The binder covers a largely acidic surface of a DUF3630 family protein from Gammaproteobacteria, where a helix leads through a short loop into a strand. Hydrophobic side chains lie among the charges, and the strand offers backbone groups for hydrogen bonding.

Target sequence: MTRSVTGRLKEDPKVIVERLVRLADKHDVEFEGDSEKGYAKGKGFHVEYLVVGESCTLTVTKKPLLIPWSLVESQLEKLFND

Starting nanobody (VHH) sequence: EVQLQASGGGLVQAGGSLRLSCAASGSSFRVKSMAWYRQSPGKERELVAKSRGDIREIADSVKGRFTISNDAAKNTVDLQMNSLKPEDTAVYYCNAFVRRENGNSVRARNVWGQGTQVTVSS

Co-folded model of the target and the binder:
């Protein structure tokens, strides 16, 4: 199952991507990408991102079974709001 | 490519000491963390100690006996193991979480050493 969240924020979409990179670094989650696209994986998650203009789409392609999608979506939406 | 080279394992009697050392080498990389894990036959690999910036994590089973230290300029991490017990017998693996930047791209990956046997006899 795959779920996506797309955000348009008052801030530069690159700020959202930088927050994702910092979270991956903090938790030692594997990461590959640049300021426009990439992915992270670890701790049972696979997450991809794509920046187009002022929009950033975060897509979760894998999550741990016991973590509900509502929690995953809530955490993804927080990356758009600081 | 980043490679880890570890040394210092071997056979020691209970109550003795060993010092493990691990160095990361390669080009165009930064080490974000370095750690020592261990694995006994039939058990899952477990964290022994980890160094990330100024933060040190030590497994409860070895607190007071093992000390982790690092040299960021040399990308090395050492594990001083004192008061060794037969239960500490395992293959010890060095691990590093390494960040590389290539042009506009960032890549962060775990790198593992091949492991070194530590055997503590009673």
């Amino acid at each position: 199952m795959t779920r996506s969240v797309t955000g348009r924020l008052k801030e530069d979409p690159k700020v959202i991507v930088e927050r994702l990179v910092r979270l991956a670094d903090k938790h030692d989650v594997e990461f590959e990408g640049d300021s426009e696209k990439g992915y992270a994986k670890g701790k049972g998650f696979h997450v991809e991102y794509l920046v187009v203009g002022e929009s950033c789409t975060l897509t979760v392609t894998k999550k741990p079974l016991l973590i509900p999608w509502s929690l995953v979506e809530s955490q993804l939406e927080k990356l758009f709001n600081d | 490519e980043v490679q880890l080279q570890a040394s210092g394992g071997g056979l020691v009697q209970a109550g003795g000491s060993l010092r493990l050392s691990c160095a990361a080498s390669g080009s165009s990389f930064r080490v974000k963390s370095m750690a020592w894990y261990r694995q006994s036959p039939g058990k899952e690999r477990e964290l022994v100690a980890k160094s990330r910036g100024d933060i040190r994590e030590i497994a409860d089973s070895v607190k007071g006996r093992f000390t982790i230290s690092n040299d960021a300029a040399k990308n090395t991490v050492d594990l001083q193991m004192n008061s060794l017990k037969p239960e500490d017998t395992a293959v010890y693996y060095c691990n590093a979480f390494v960040r590389r930047e290539n042009g506009n791209s960032v890549r962060a990956r775990n790198v593992w050493g091949q492991g070194t046997q530590v055997t503590v006899s009673s």

All structures and effects on binding described here come from predicted complexes and their computed evaluation, with nothing measured. Residues are numbered sequentially along each chain, without an antibody numbering scheme.

At the start, CDR3 runs along the target strand, with binder Val106 and Ala108 making backbone hydrogen bonds to target Gly33 and Phe31, respectively. Binder Phe97 rests against target Asp28, Val29 and Glu30. Salt bridges join binder Lys32 and Arg99 to target Asp25, binder Lys50 to target Asp28, and binder Arg109 to target Glu30 and Glu32. Each variant is built on and compared with the parent, the best design so far.

## Variant 1

What does Phe97Ser/Asn104Lys, in CDR3, do to the starting design?

It underperforms in silico and is set aside. Phe97 lay against target Asp28, Val29 and Glu30, whereas Asn104 only grazed the target. The variant cannot be placed reliably, so the lost aromatic ring is a suspect rather than an isolated cause.

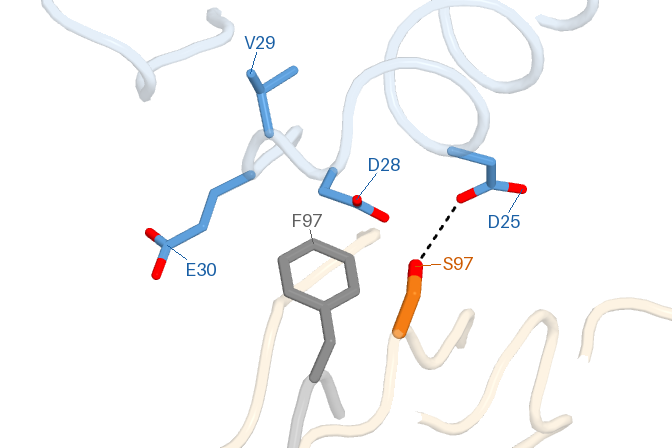
Phe97Ser, with the old side chain gray, the new one orange, and target Asp25, Asp28, Val29 and Glu30 blue. These views use one predicted model apiece and draw its polar contacts as dashes; the discussion ignores those that don't recur across predictions.

## Variant 2

How does Ala108Ile, further along CDR3, fare?

The modelled interaction gets stronger, and this variant becomes the parent. Isoleucine keeps alanine's backbone hydrogen bond to target Phe31 and adds packing against that residue and target Asp25. It probably fills space between helix and strand that a methyl group leaves empty.

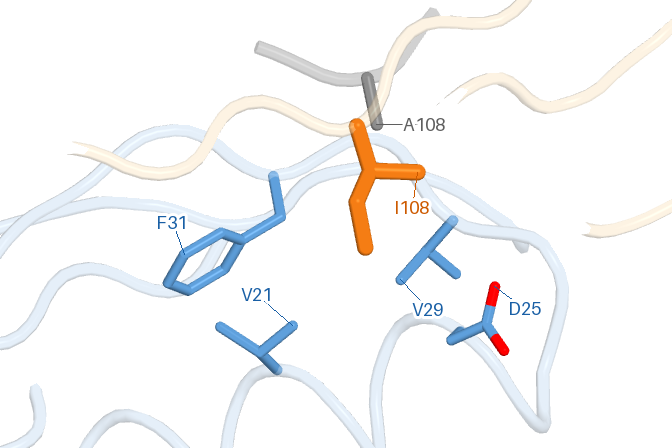
Ala108Ile beside target Val21, Asp25, Val29 and Phe31.

## Variant 3

What follows from Val106Ala in CDR3?

The variant underperforms in silico, so valine stays. Valine touched target Val21 and Phe31 while its backbone bonded to Gly33. No dependable complex emerges with alanine, which could make the same backbone bond but is probably too short for that hydrophobic surface.

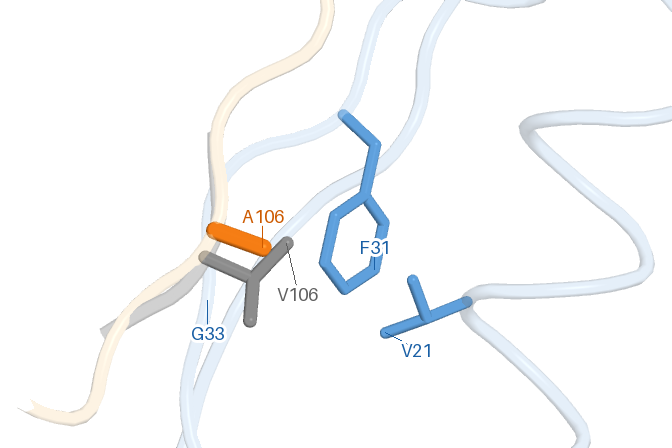
Val106Ala with target Val21, Phe31 and Gly33.

## Variant 4

How does the target receive Phe97Lys/Ile108Trp?

The modelled interaction gets much weaker, and neither change is kept. The new arrangement is uncertain. Lysine removes the ring that lay on target Asp28 and Val29, while tryptophan may be too bulky for isoleucine's place against target Asp25 and Phe31. Either or both could be responsible.

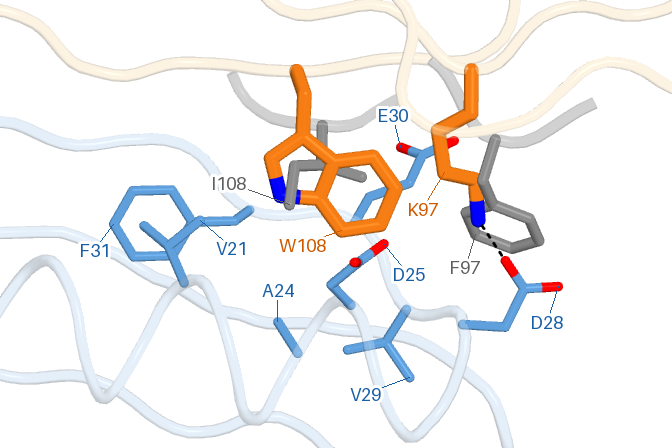
Phe97Lys/Ile108Trp among target Val21, Asp25, Asp28, Val29 and Phe31.

## Variant 5

What about leucine at both positions, Phe97Leu/Ile108Leu?

It performs about like the parent in silico, and the parent stays. Leu97 only skims target Asp28 and Val29, but Leu108 adds target Ala24 and Glu30 to isoleucine's contacts, and binder Arg99 gains a salt bridge to target Glu18. A loss and a gain may be cancelling.

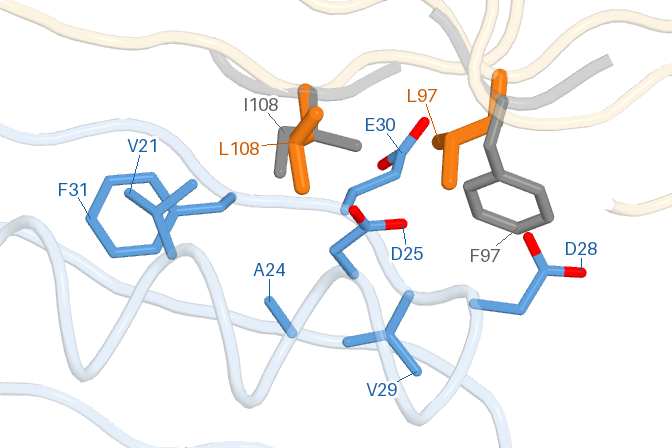
Phe97Leu/Ile108Leu with target Ala24, Asp25, Asp28, Val29, Glu30 and Phe31.

## Variant 6

What comes of Lys50Tyr/Phe97Leu, spanning CDR2 and CDR3?

This pair underperforms in silico and is dropped. There is no trustworthy model of its contacts, but neutral tyrosine cannot reproduce the salt bridge from Lys50 to target Asp28. Leucine may also loosen the packing on the same target loop.

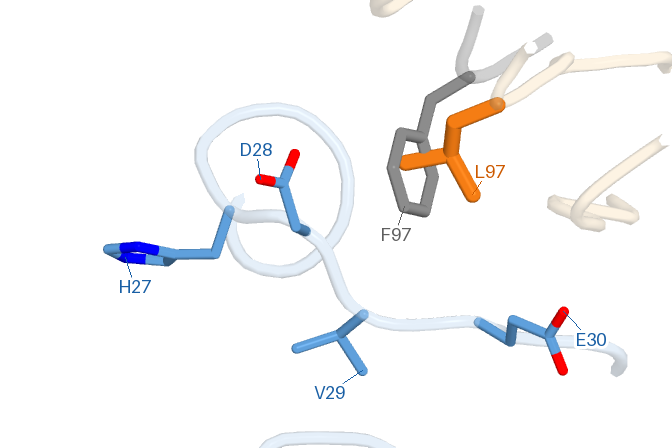
Phe97Leu near target His27, Asp28, Val29 and Glu30.

## Variant 7

What does Asn104Lys do alone?

The modelled interaction is essentially unchanged, and asparagine stays. Either side chain merely brushes target Gly33 and Asp34, so the added charge appears to find no useful partner. This points to Phe97Ser as the likely problem in variant 1.

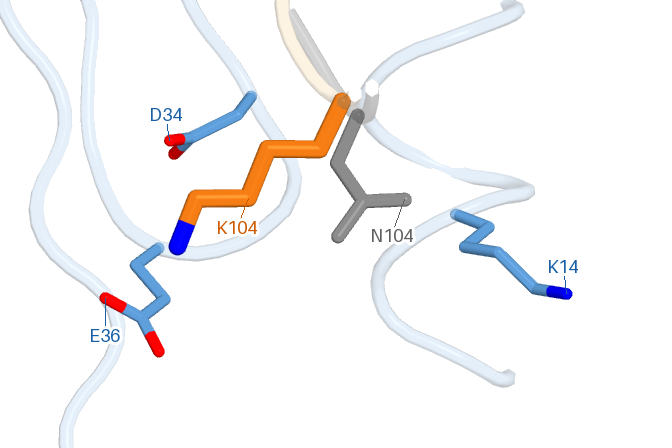
Asn104Lys near target Lys14, Asp34 and Glu36.

## Variant 8

How does Val106Leu compare with the parent?

The two are about level in silico, so the parent is retained. Like valine, leucine meets target Val21 and Phe31 and keeps the backbone bond to Gly33. Valine apparently reaches this surface well enough already.

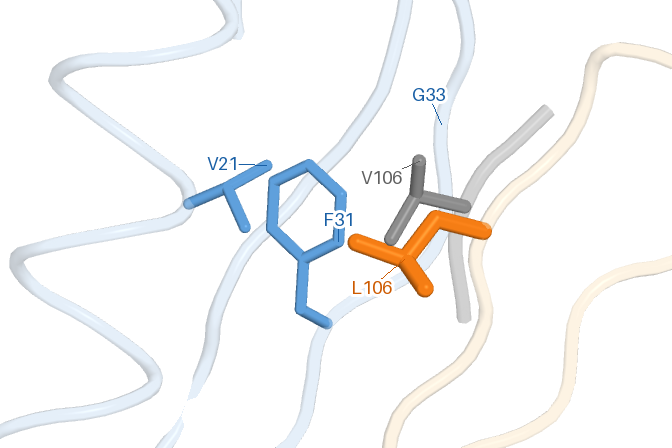
Val106Leu beside target Val21, Phe31 and Gly33.

## Variant 9

What is the effect of Phe97Lys/Val106His?

It underperforms by a wide margin in silico and is discarded. Prediction settles on no convincing complex. The ring on target Asp28 and Val29 is gone, and a more polar histidine replaces the valine against target Val21 and Phe31. Both variants with Lys97 fare very poorly despite the nearby acids, though neither isolates that change.

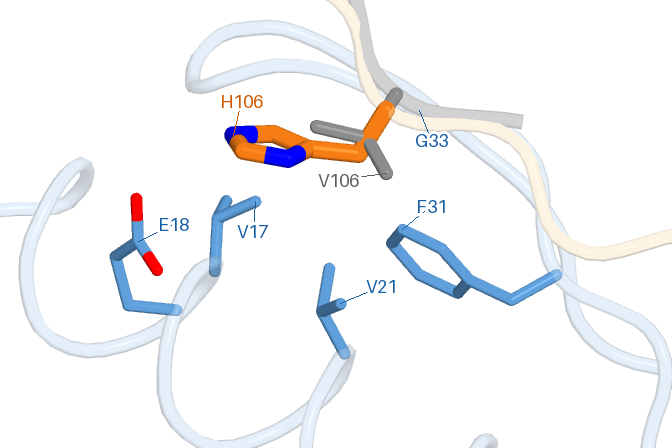
Val106His with target Val17, Glu18, Val21, Phe31 and Gly33.

## Variant 10

Where does Phe97Val/Asn104Asp lead?

The modelled interaction gets weaker, leaving the parent in place. The new contacts cannot be read with confidence. Valine may cover target Asp28 and Val29 less well than phenylalanine, and aspartate could add repulsion near target Asp34, which Asn104 lightly touched.

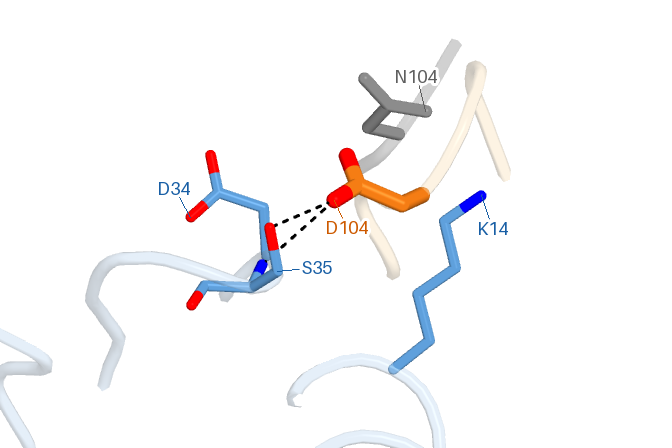
Asn104Asp near target Lys14, Asp34 and Ser35.

## Variant 11

What happens with Arg99Ile in CDR3?

It underperforms in silico, so arginine remains. The contacts do not explain this: Arg99 only grazes target Val21 in the parent, and the variant has no reliable placement. Since Arg99 pairs with target Asp25 or Glu18 in other models, its positive charge may matter.

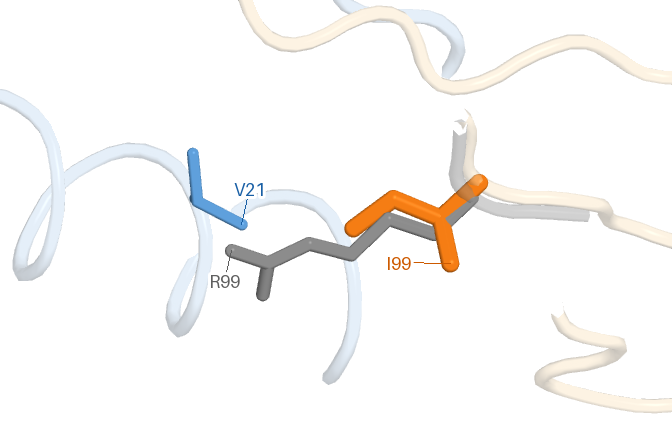
Arg99Ile beside target Val21.

## Variant 12

How does the design respond to Ser105Ala in CDR3?

The modelled interaction holds about steady, and the change is not adopted. Serine's hydrogen bond to the backbone of target Gly33 disappears, leaving alanine in faint contact with target Gly33 and Asp34. That bond seems to contribute little.

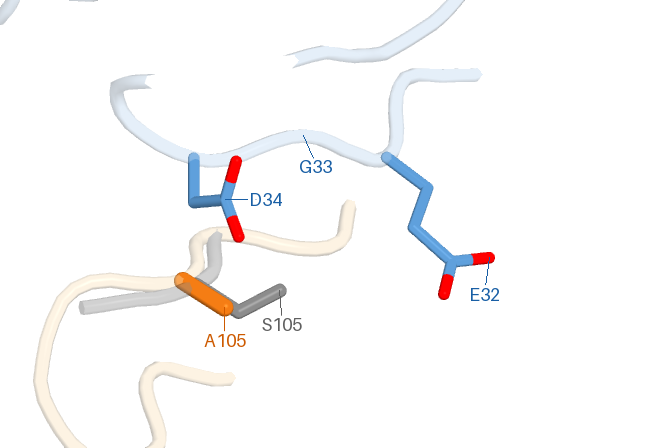
Ser105Ala with target Glu32, Gly33 and Asp34.

## Variant 13

What results from Lys32Thr/Ile108Leu, in CDR1 and CDR3?

It far outperforms the parent in silico, and both changes carry forward. Binder Thr32 exchanges lysine's salt bridge to target Asp25 for a hydrogen bond, while binder Arg52 gains a salt bridge to that aspartate. Leu108 reaches target Val21 and Ala24 as well as Asp25 and Phe31, and binder Phe97 extends onto target Asp25 and Glu30.

Leucine's shape may suit the helix, and the shorter threonine may make room for Arg52. Neither change is tested alone, so the credit belongs to the pair.

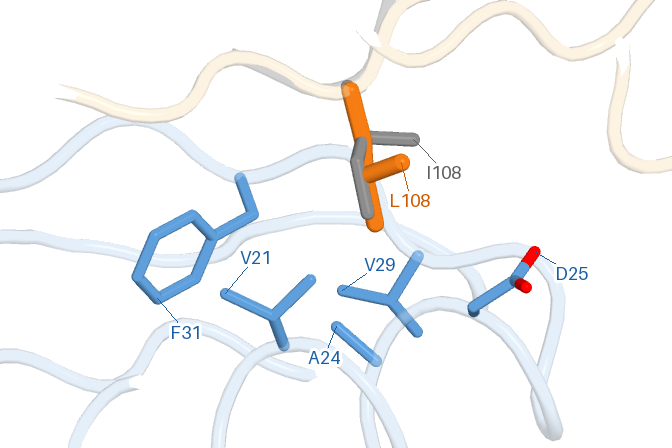
Ile108Leu among target Val21, Ala24, Asp25, Val29 and Phe31.

## Variant 14

How does Leu108Phe affect the new parent?

The modelled interaction gets far weaker, and leucine stays. Phenylalanine still meets target Val21, Asp25 and Phe31 but loses Ala24. Binder Thr32 loses its hydrogen bond to target Asp25, and binder Arg99 and Arg107 lose salt bridges to target Glu18 and Glu32. The rigid ring may be displacing its neighbours.

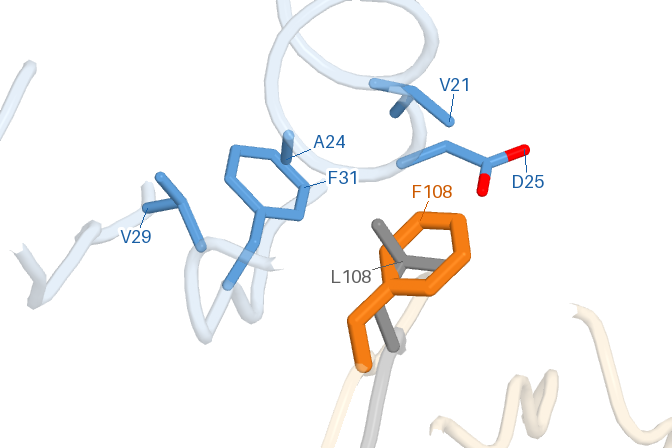
Leu108Phe with target Val21, Ala24, Asp25, Val29 and Phe31.

## Variant 15

And what of smaller residues, Ser105Gly/Leu108Ser?

The pair underperforms heavily in silico and is not kept. Position 105 remains marginal to the interface. Ser108 hydrogen bonds to target Asp25 but gives up leucine's packing on target Val21, Ala24, Asp25 and Phe31, and the surrounding salt bridges rearrange. Lost packing is the likelier cause, although glycine's flexibility could contribute.

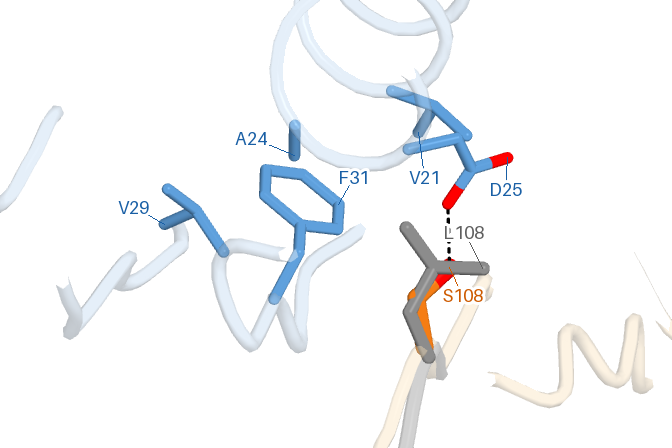
Leu108Ser facing target Val21, Ala24, Asp25, Val29 and Phe31.

## Variant 16

How does Asn104Gly/Val106Ile turn out?

It outperforms the parent in silico and replaces it. Ile106 contacts target Val21 and Phe31, where valine in the parent's model reached only Val21, and Gly104 stays peripheral. Binder Arg52 also settles against target Asp25, though binder Glu101 approaches the like-charged target Glu18. Fuller packing, a freer loop or both could explain the gain.

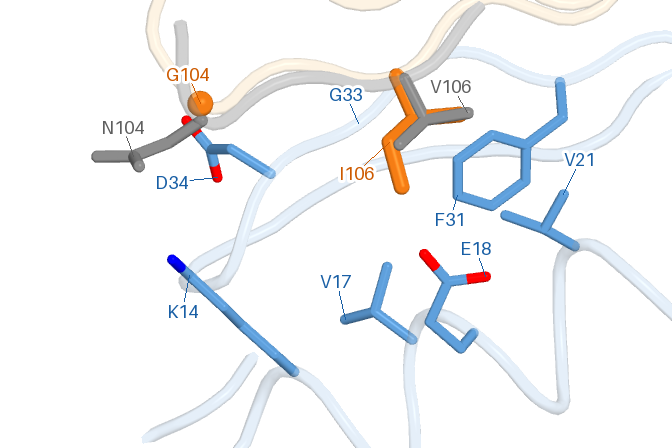
Asn104Gly/Val106Ile with target Lys14, Val21, Phe31, Gly33 and Asp34.

## Variant 17

What does Phe97Leu do by itself?

The modelled interaction gets weaker, so phenylalanine is retained. Its ring spanned target Asp25, Asp28, Val29 and Glu30, while leucine keeps only Asp25. Binder Arg52 also loses its packing there. This isolated change suggests that the target loop favors a broad, flat side chain.

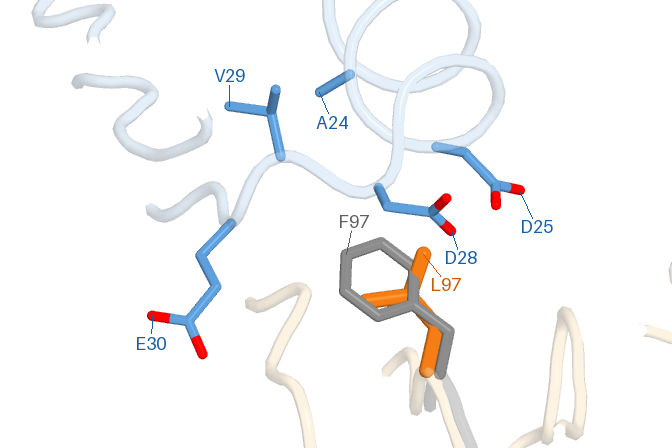
Phe97Leu beside target Ala24, Asp25, Asp28, Val29 and Glu30.

## Variant 18

What is the outcome of Ser105Ile?

The variant outperforms its parent in silico and is kept. Isoleucine gives up serine's hydrogen bond to target Gly33 and only brushes target Glu32, Gly33 and Asp34. Binder Arg107 gains packing on target Glu32, while binder Arg109 loses it on Glu30. These contacts offer no clear explanation, though a beta-branched residue may steady the extended backbone.

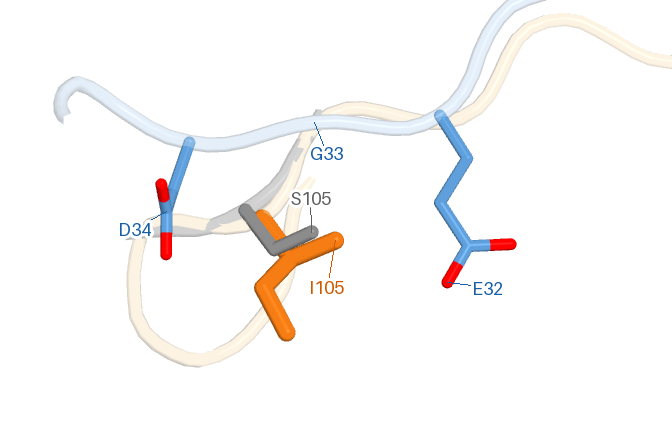
Ser105Ile near target Glu32, Gly33 and Asp34.

## What the target wants

The best design overall is variant 18, which carries Lys32Thr/Asn104Gly/Ser105Ile/Val106Ile/Ala108Leu. It far outperforms the starting nanobody in silico, and its interface is predicted with confidence.

Final sequence: EVQLQASGGGLVQAGGSLRLSCAASGSSFRVTSMAWYRQSPGKERELVAKSRGDIREIADSVKGRFTISNDAAKNTVDLQMNSLKPEDTAVYYCNAFVRRENGGIIRLRNVWGQGTQVTVSS

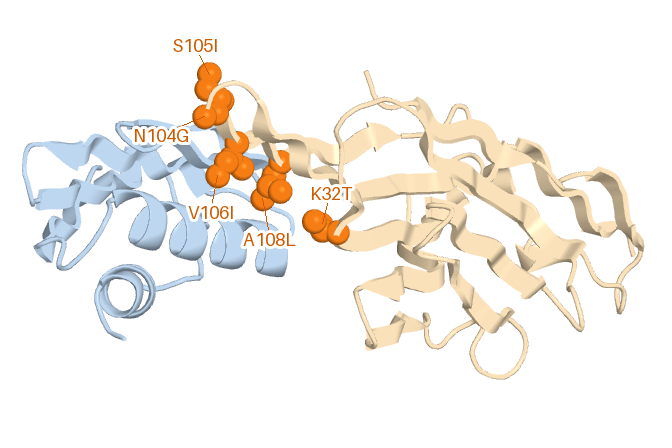
The final complex, with the target pale blue, the binder pale orange and side chains that differ from the start as orange spheres.

The predictions favor a CDR3 that pairs with the target strand, through backbone bonds from binder positions 106 and 108 to target Gly33 and Phe31. Both positions suit aliphatic side chains facing target Val21 and Phe31: valine, leucine or isoleucine at 106, and leucine or isoleucine at 108. Binder position 97 does best with phenylalanine across the target loop.

Around this core, the favored design meets the target's acids with binder Lys50, Arg52, Arg99, Arg107 and Arg109, plus a hydrogen bond from binder Thr32 to target Asp25. Binder positions 104 and 105 are more tolerant, with isoleucine preferred at 105.

The predictions argue against removing the binder's ring at 97 or its arginine at 99, shrinking 106 to alanine, or making 108 aromatic or very small. Replacing binder Lys50 also warrants caution, although it is tested only alongside another change.